# Shaping a minibinder's interface with lipoprotein YbaY

The starting design is a 69-residue minibinder that rests its second and third helices, and the loop between them, against lipoprotein YbaY from Hyphomicrobiales. All structures and outcomes here are computed rather than measured, by predicting each complex and assessing its interface.

Target sequence: MKATRRTLLGLMGLGLLAVSACVSEDEGGDSFTLTGVITNVVNGPVPAGTVTIRLEEQGVMDVAAKLIAETSVSSDGKANRVPFVLQVPKPELDKAVDAGFTIRVERDGRLIATNTTKQRYSGGSNIALRIEPILY

Starting design: DYYYFLGNPLLYKFYKKLKKKFKENGIKISEKTIAREVKRIGKRNAKTLSEEDVIYVLFSQLRKYLPAQ

Backbone model:
């Protein structure tokens, strides 16, 4: 036995994630690129951490929001505007009852900023989104 | 207590946890103010965040409405 096929392909840099990104969506027919910036509702930089931007179906009652598209970028804690790019599958967006964004900034496994109210997608390909720091 | 939420047990749970958290931190705030904010944003945030994070968000939002101490 065996098997030591080291499953490793030890490529740590497995950025084979690039592949996964591709897989998300090739097809569904149309997709489009949405660009935007994240800013802090208080004067100052977006807090340092991983910024995850999710476009979601949020209009179905009594269930968790369903992901339509997602991307992540880093904030170094110094920039007041953090740009992002999101590829959106148009068919899934078009089926949504009430599409909206959720933005999370996380550091050390803790949520440190988010949008506390709904930020609805109302059309367009350039979006400004705002987050609020959480006071602990 | 219960009537603030008209039978919504999740929002009632958030409200009770927030009352306790404000008391433990020594911060005076009316029960009505807590209930109103839980009703305003509690359901939406519960769709997108864990319950623990919903409590942190609500606690943070409520403190932003209080005068500076």
């Amino acid at each position: 036995m065996k098997a030591t096929r080291r499953t490793l392909l030890g490529l740590m840099g497995l950025g084979l994630l690039a592949v996964s990104a591709c897989v998300s969506e090739d097809e569904g027919g149309d997709s489009f690129t949405l660009t935007g910036v994240i800013t802090n509702v208080v004067n100052g930089p977006v807090p340092a951490g991983t910024v995850t931007i999710r476009l979601e179906e949020q209009g179905v009652m009594d269930v968790a929001a369903k992901l339509i598209a997602e991307t992540s970028v880093s904030s170094d804690g110094k920039a007041n505007r953090v740009p992002f790019v999101l590829q959106v599958p148009k068919p899934e967006l078009d089926k949504a009852v009430d599409a909206g964004f959720t933005i999370r900034v996380e550091r050390d496994g803790r949520l440190i900023a988010t949008n506390t109210t709904k930020q609805r997608y109302s059309g367009g390909s350039n979006i400004a989104l705002r987050i609020e720091p959480i006071l602990y | 207590d219960y009537y603030y939420f008209l039978g919504n047990p999740l929002l009632y749970k958030f409200y009770k946890k927030l009352k306790k958290k404000f008391k433990e931190n020594g911060i005076k705030i009316s029960e009505k103010t807590i209930a109103r904010e839980v009703k305003r944003i509690g359901k939406r945030n519960a769709k997108t965040l864990s319950e623990e994070d919903v409590i942190y968000v609500l606690f943070s939002q409520l403190r932003k409405y209080l005068p500076a101490q």

Helix 2 of the binder hydrogen bonds to the target's backbone around Gln58 to Ala65 and at Phe101, Asn115 and Thr116. Helix 3 lies against the target's C-terminal stretch, Glu132 to Tyr136. Each candidate is made from the best design so far, the incumbent, and compared with it.

## Contacts along the two helices

The first candidate changes threonine 48 to tyrosine in helix 2, and the modelled interface deteriorates sharply. Thr48 lies against target Thr102 while its backbone hydrogen bonds to target Arg104. With tyrosine, the binder cannot be placed reliably, perhaps because the ring needs more room than this site offers.

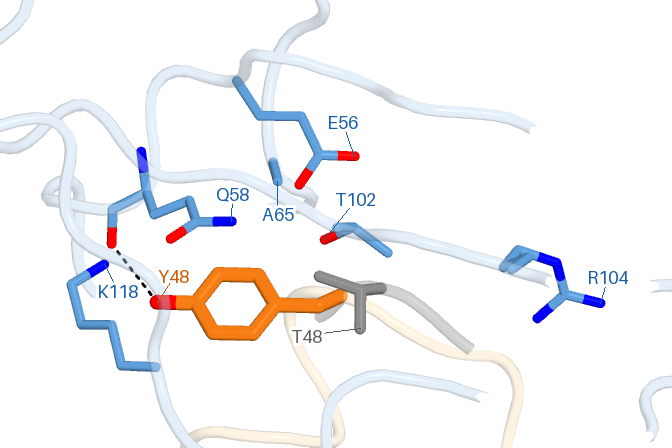
Threonine 48 to tyrosine near target Thr102 and Arg104, with the old side chain gray, the new one orange and target residues blue. These views use one predicted model apiece and draw its polar contacts as dashes; the text goes by what most predictions agree on, which may be fewer bonds.

In helix 3, serine 60 to lysine gives a far poorer predicted binder. Ser60 nestles against target Ile134 and Leu135 and hydrogen bonds to the latter's backbone. The candidate's pose is uncertain, but a long, charged side chain plausibly fits badly where a small one sits so close.

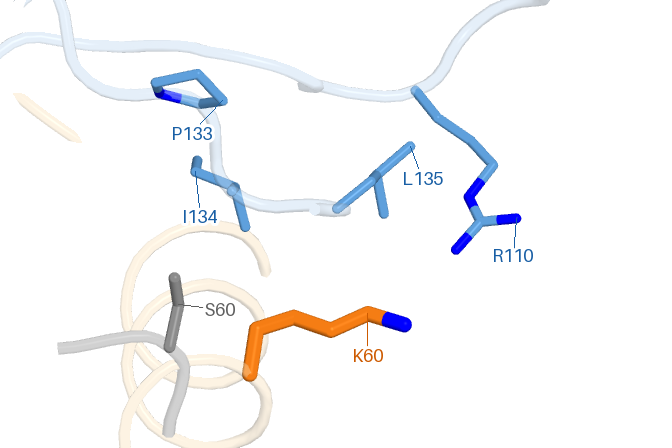
Serine 60 to lysine beside target Pro133, Ile134 and Leu135.

One turn along, lysine 64 to glycine is computed to be highly unfavorable. Lys64 forms a salt bridge with target Glu132 and leans on target Leu135. Glycine has no side chain for either role and tends to loosen helices, which may be why no dependable pose emerges.

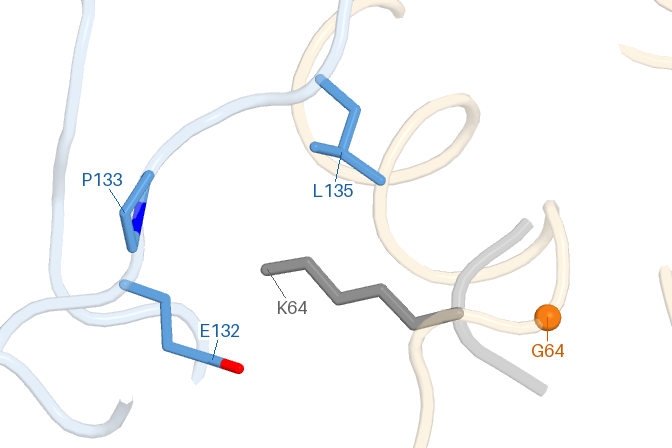
Lysine 64 to glycine, overlaid on the incumbent's pose, with target Glu132, Pro133 and Leu135.

With asparagine 45 to serine in helix 2, predicted affinity is lower. Asn45 hydrogen bonds to the backbone of target Thr116, whereas serine, probably too short to reach, makes no lasting contact. Binder Arg44 picks up a bond to that backbone but loses those to target Thr102 and Asn115, and binder Val57 comes away from Thr116.

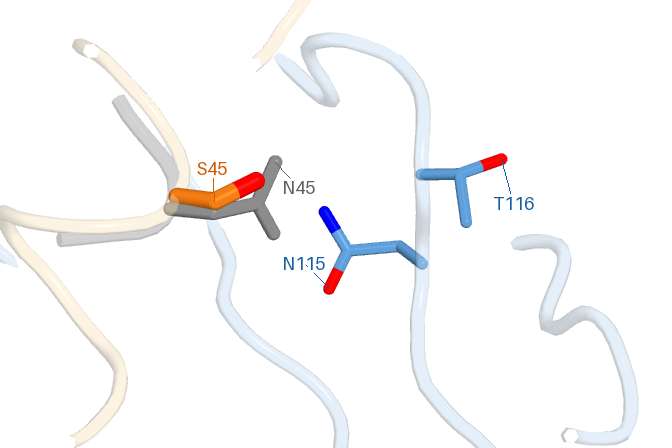
Asparagine 45 to serine next to target Asn115 and Thr116.

Changing tyrosine 56 to alanine in helix 3 improves the modelled interface greatly, and this candidate becomes the incumbent. Both side chains rest against target Tyr136, so the contacts alone do not explain the gain. Alanine favors helices and may let the surfaces meet without having to accommodate a bulky ring.

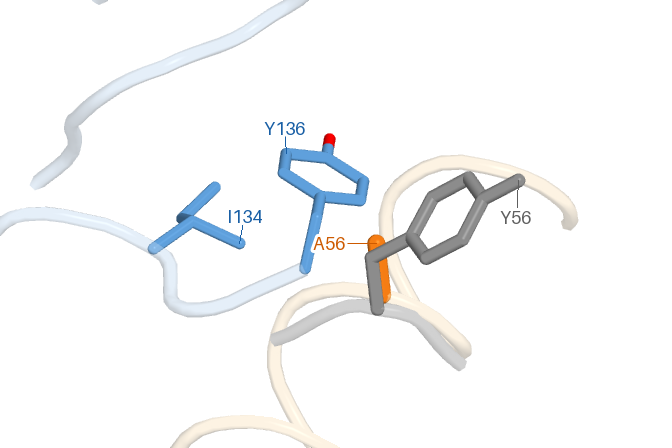
Tyrosine 56 to alanine facing target Ile134 and Tyr136.

Threonine 48 to tyrosine returns, now alongside binder Ala56, and predicted affinity is again much lower. No trustworthy pose replaces threonine's fit against target Thr102 and Arg104. The same result in both backgrounds suggests a problem local to this part of helix 2.

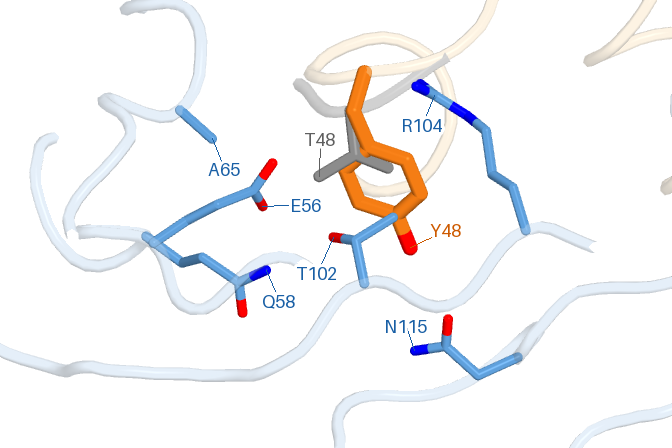
Threonine 48 to tyrosine among target Gln58, Thr102, Arg104 and Asn115.

Glutamine 61 to phenylalanine, in helix 3, makes a much poorer predicted binder. Gln61 sits against target Thr116, while the new candidate's placement is unresolved. A rigid, nonpolar ring may suit this polar spot less well than a flexible amide.

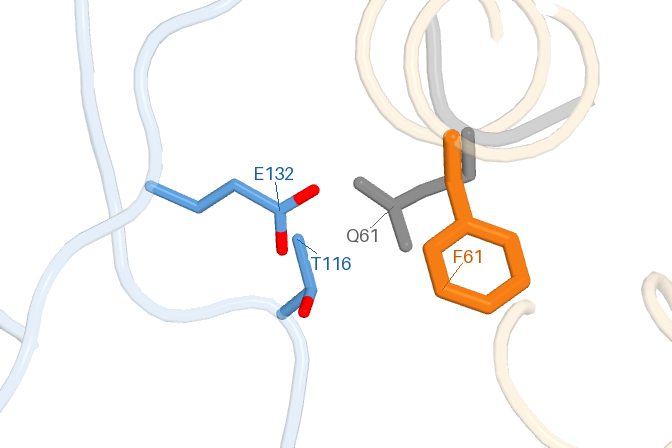
Glutamine 61 to phenylalanine near target Thr116 and Glu132.

## The connecting loop and its flanks

In the binder's loop, leucine 49 to isoleucine is computed to be strongly unfavorable. Leu49 touches target Arg104 and Leu111, and the candidate has no reliable pose to compare. Isoleucine is the same size but branches nearer the backbone, so shape is a likelier cause than hydrophobicity.

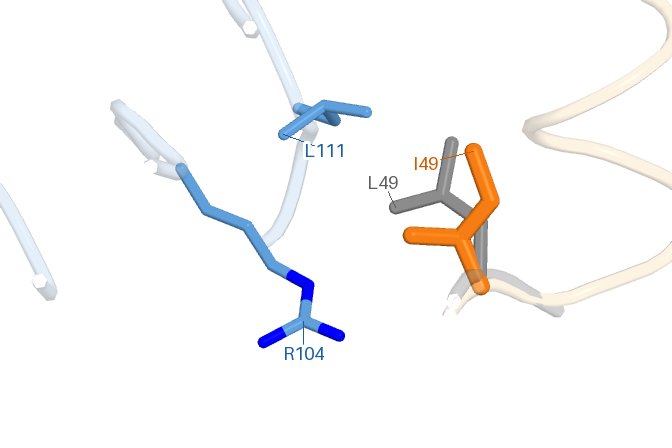
Leucine 49 to isoleucine, overlaid on the incumbent's pose, with target Arg104 and Leu111.

The next candidate combines arginine 44 to tyrosine and asparagine 45 to tyrosine in helix 2 with aspartate 53 to glutamate in helix 3. Predicted affinity is higher, and all three edits are carried forward.

Arg44 hydrogen bonds to target Thr102 and the backbones of Phe101 and Asn115, and lies along Thr117 and Lys118. Tyr44 instead bonds to Asn115 and keeps the Lys118 contact. Binder Tyr45 preserves the bond to target Thr116's backbone and adds packing against that residue. Binder Glu53 still touches target Leu111 and, presumably through its longer reach, forms a salt bridge with target Arg104, though it also nears the target's like-charged Glu106. Meanwhile, binder Leu49 loses its contacts and binder Val57 leaves Thr116. Because the edits arrive together, none can be credited alone.

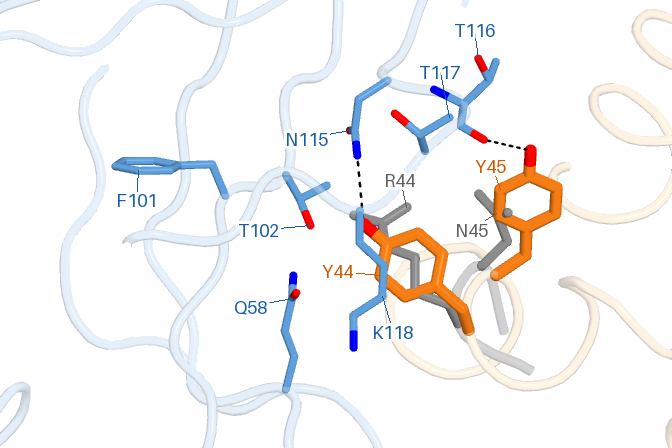
Arginine 44 to tyrosine and asparagine 45 to tyrosine, with target Phe101, Thr102 and Asn115 to Lys118.

## Facing the target's loops and C-terminus

When serine 60 changes to phenylalanine, the modelled interface deteriorates severely. The ring still touches target Leu135, but serine's backbone bond there and its packing against target Ile134 are gone. Binder Arg63 also loses its bond to Leu135. New links from binder Glu52 to target Arg110 and from binder Gln61 to target Glu132 do not compensate. As with lysine, bulk seems to spoil a close fit.

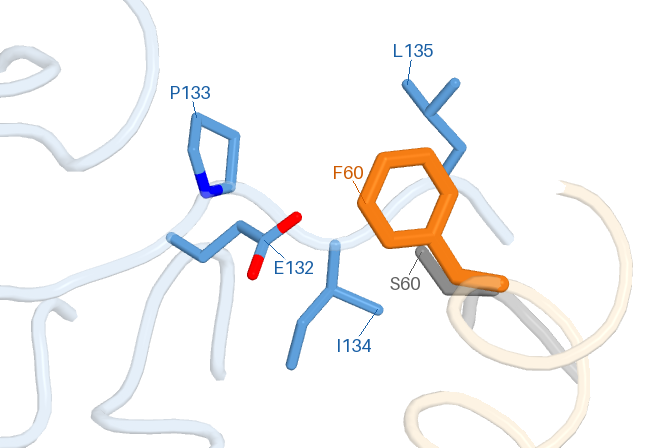
Serine 60 to phenylalanine beside target Glu132 to Leu135.

Tyrosine 44 to leucine lowers predicted affinity substantially. Leucine lies against target Thr116, Thr117 and Lys118 but cannot supply tyrosine's hydrogen bond to target Asn115. Binder Arg40 and Tyr45 gain bonds to the target backbone, while binder Lys47 trades its bond to target Val63 for contact with target Ala64. Nonpolar packing alone appears insufficient at position 44.

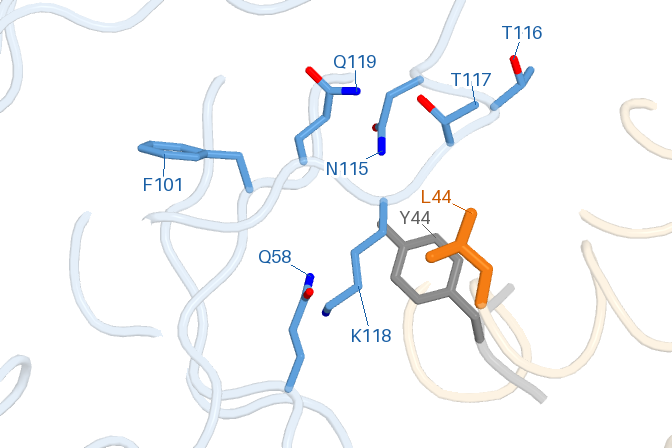
Tyrosine 44 to leucine along target Asn115 to Gln119.

Earlier in helix 2, isoleucine 41 to histidine leaves predicted affinity about the same, so the incumbent stays. Either residue only grazes target Thr116, which probably explains why such different chemistry matters so little.

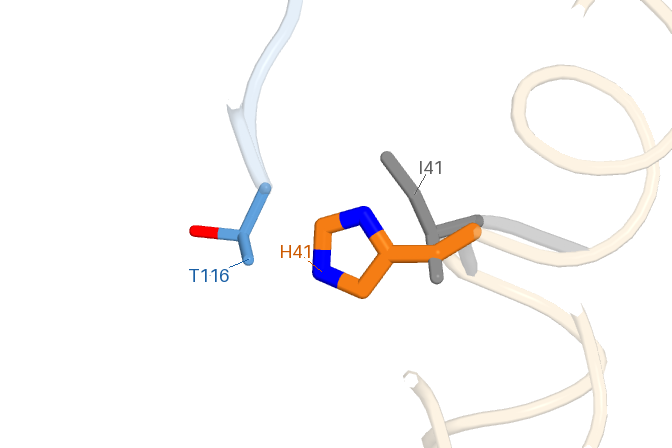
Isoleucine 41 to histidine near target Thr116.

Together, lysine 47 to arginine in helix 2, and serine 60 to isoleucine and lysine 64 to leucine in helix 3, give a far poorer predicted binder. In the incumbent, Lys47 lies against target Gln58 and bonds to the backbones of target Val60, Val63 and Ala65. Arginine's broader tip may fit that loop badly, while the other edits remove Ser60's hydroxyl and the charge that pairs with target Glu132. The resulting pose is uncertain, and the effects cannot be separated.

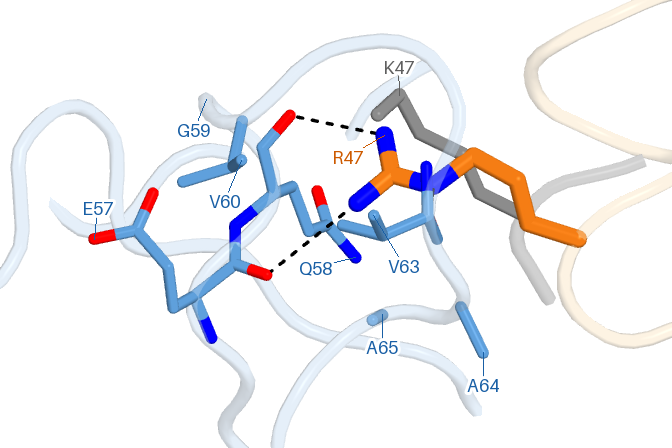
Lysine 47 to arginine by target Gln58, Val60, Val63 and Ala65.

Tyrosine 44 to tryptophan is computed to be roughly neutral, and tyrosine is retained. Tryptophan hydrogen bonds to target Gln58 instead of Asn115 and rests against target Gln58, Thr117 and Lys118. Set beside leucine, this suggests that the site suits an aromatic ring able to hydrogen bond, with some freedom in the partner.

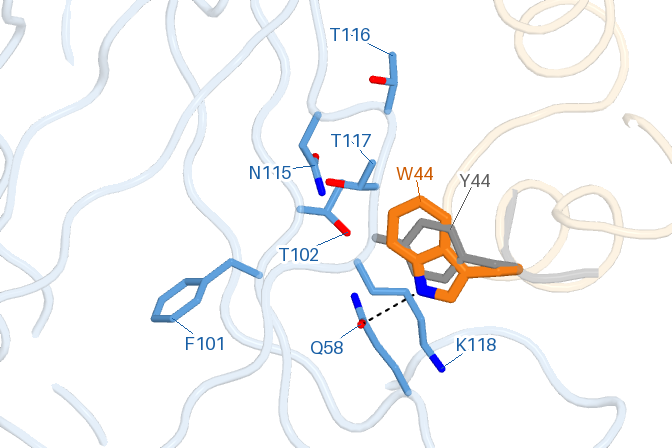
Tyrosine 44 to tryptophan among target Gln58, Asn115, Thr117 and Lys118.

Another candidate joins tyrosine 44 to arginine, serine 60 to aspartate and glutamine 61 to tyrosine, and predicted affinity falls steeply. The original residues meet target Asn115, Leu135 and Thr116 respectively, but their replacements cannot be located with confidence. Aspartate may be repelled by backbone oxygens, and a ring at binder position 61 recalls the earlier phenylalanine, though no single cause is isolated.

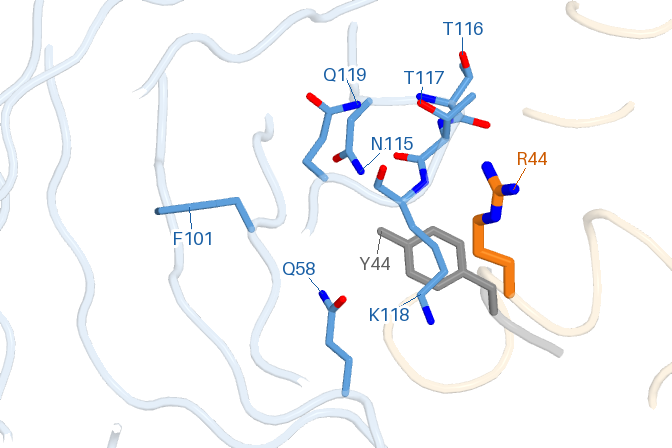
Tyrosine 44 to arginine, overlaid on the incumbent's pose, with target Phe101 and Asn115 to Gln119.

Near the end of helix 3, proline 67 to arginine yields a better predicted binder, which becomes the incumbent. Proline has no persistent target contact and arginine merely brushes target Leu135, so direct contacts explain little. Removing proline, which lacks a backbone amide hydrogen, may steady the helix carrying binder Arg63 and Lys64.

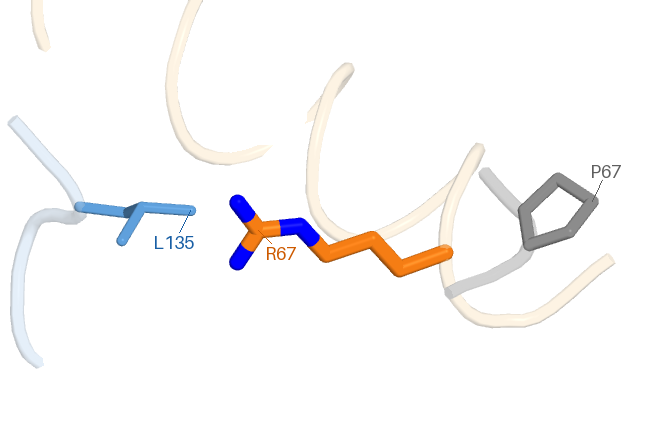
Proline 67 to arginine near target Leu135.

With lysine 47 to threonine in helix 2, plus valine 57 to methionine and glutamine 61 to phenylalanine in helix 3, the modelled interface deteriorates heavily. Thr47 touches target Ala64 and bonds to the backbone of target Ala65, but lacks lysine's contacts with target Gln58, Val60 and Val63. Met57 meets target Thr116 where valine meets Ile134, and Phe61 only skims target Thr116 and Glu132. Hydrogen bonds from helix 2 also rearrange, with binder Tyr44 losing target Asn115. Any of the edits could contribute.

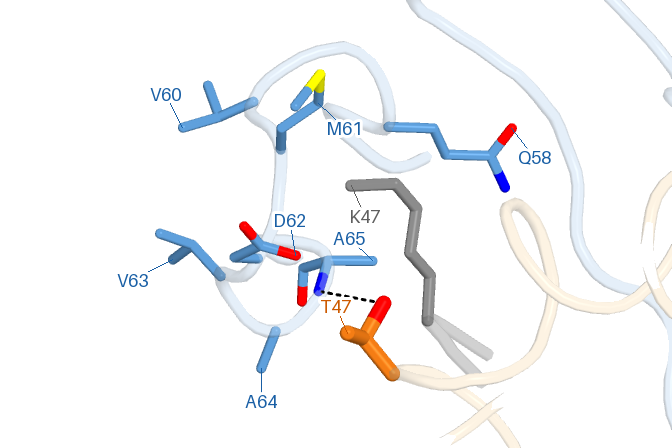
Lysine 47 to threonine at the target loop spanning Gln58 to Ala65.

## The interface as a whole

The best design carries arginine 44 to tyrosine, asparagine 45 to tyrosine, aspartate 53 to glutamate, tyrosine 56 to alanine and proline 67 to arginine. It is a far better predicted binder than the start, with a confidently modelled interface.

Final design: DYYYFLGNPLLYKFYKKLKKKFKENGIKISEKTIAREVKRIGKYYAKTLSEEEVIAVLFSQLRKYLRAQ

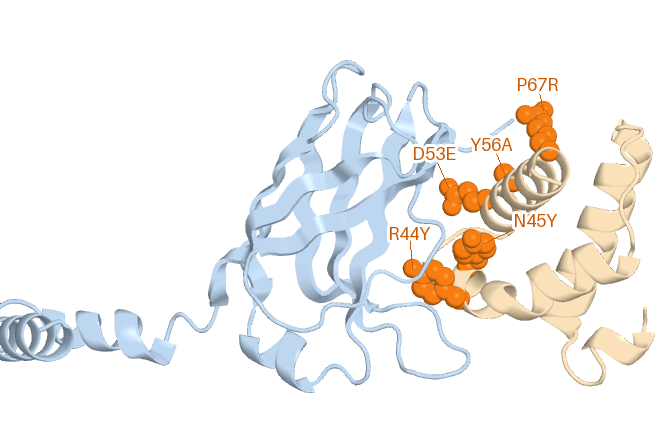
The final complex, with the target pale blue, the binder pale orange and side chains that differ from the start as orange spheres.

On the binder's helix 2, the predictions favor hydrogen bonds into the target's loops: tyrosine or tryptophan at 44, a side chain at 45 long enough to reach target Thr116's backbone, and lysine at 47, although that residue is only varied alongside others.

On helix 3, they favor small residues against the target's C-terminus, alanine at 56 and serine at 60, with Arg63 bonding to target Leu135 and Lys64 pairing with target Glu132. Binder Val57 and Gln61 supply packing, Glu53 pairs with target Arg104 as part of a favorable combination, and arginine is preferred to proline at 67.

The predictions argue against large rings at binder positions 48, 56 and 61, bulk at 60, leucine at 44, serine at 45, isoleucine at 49 and glycine at 64.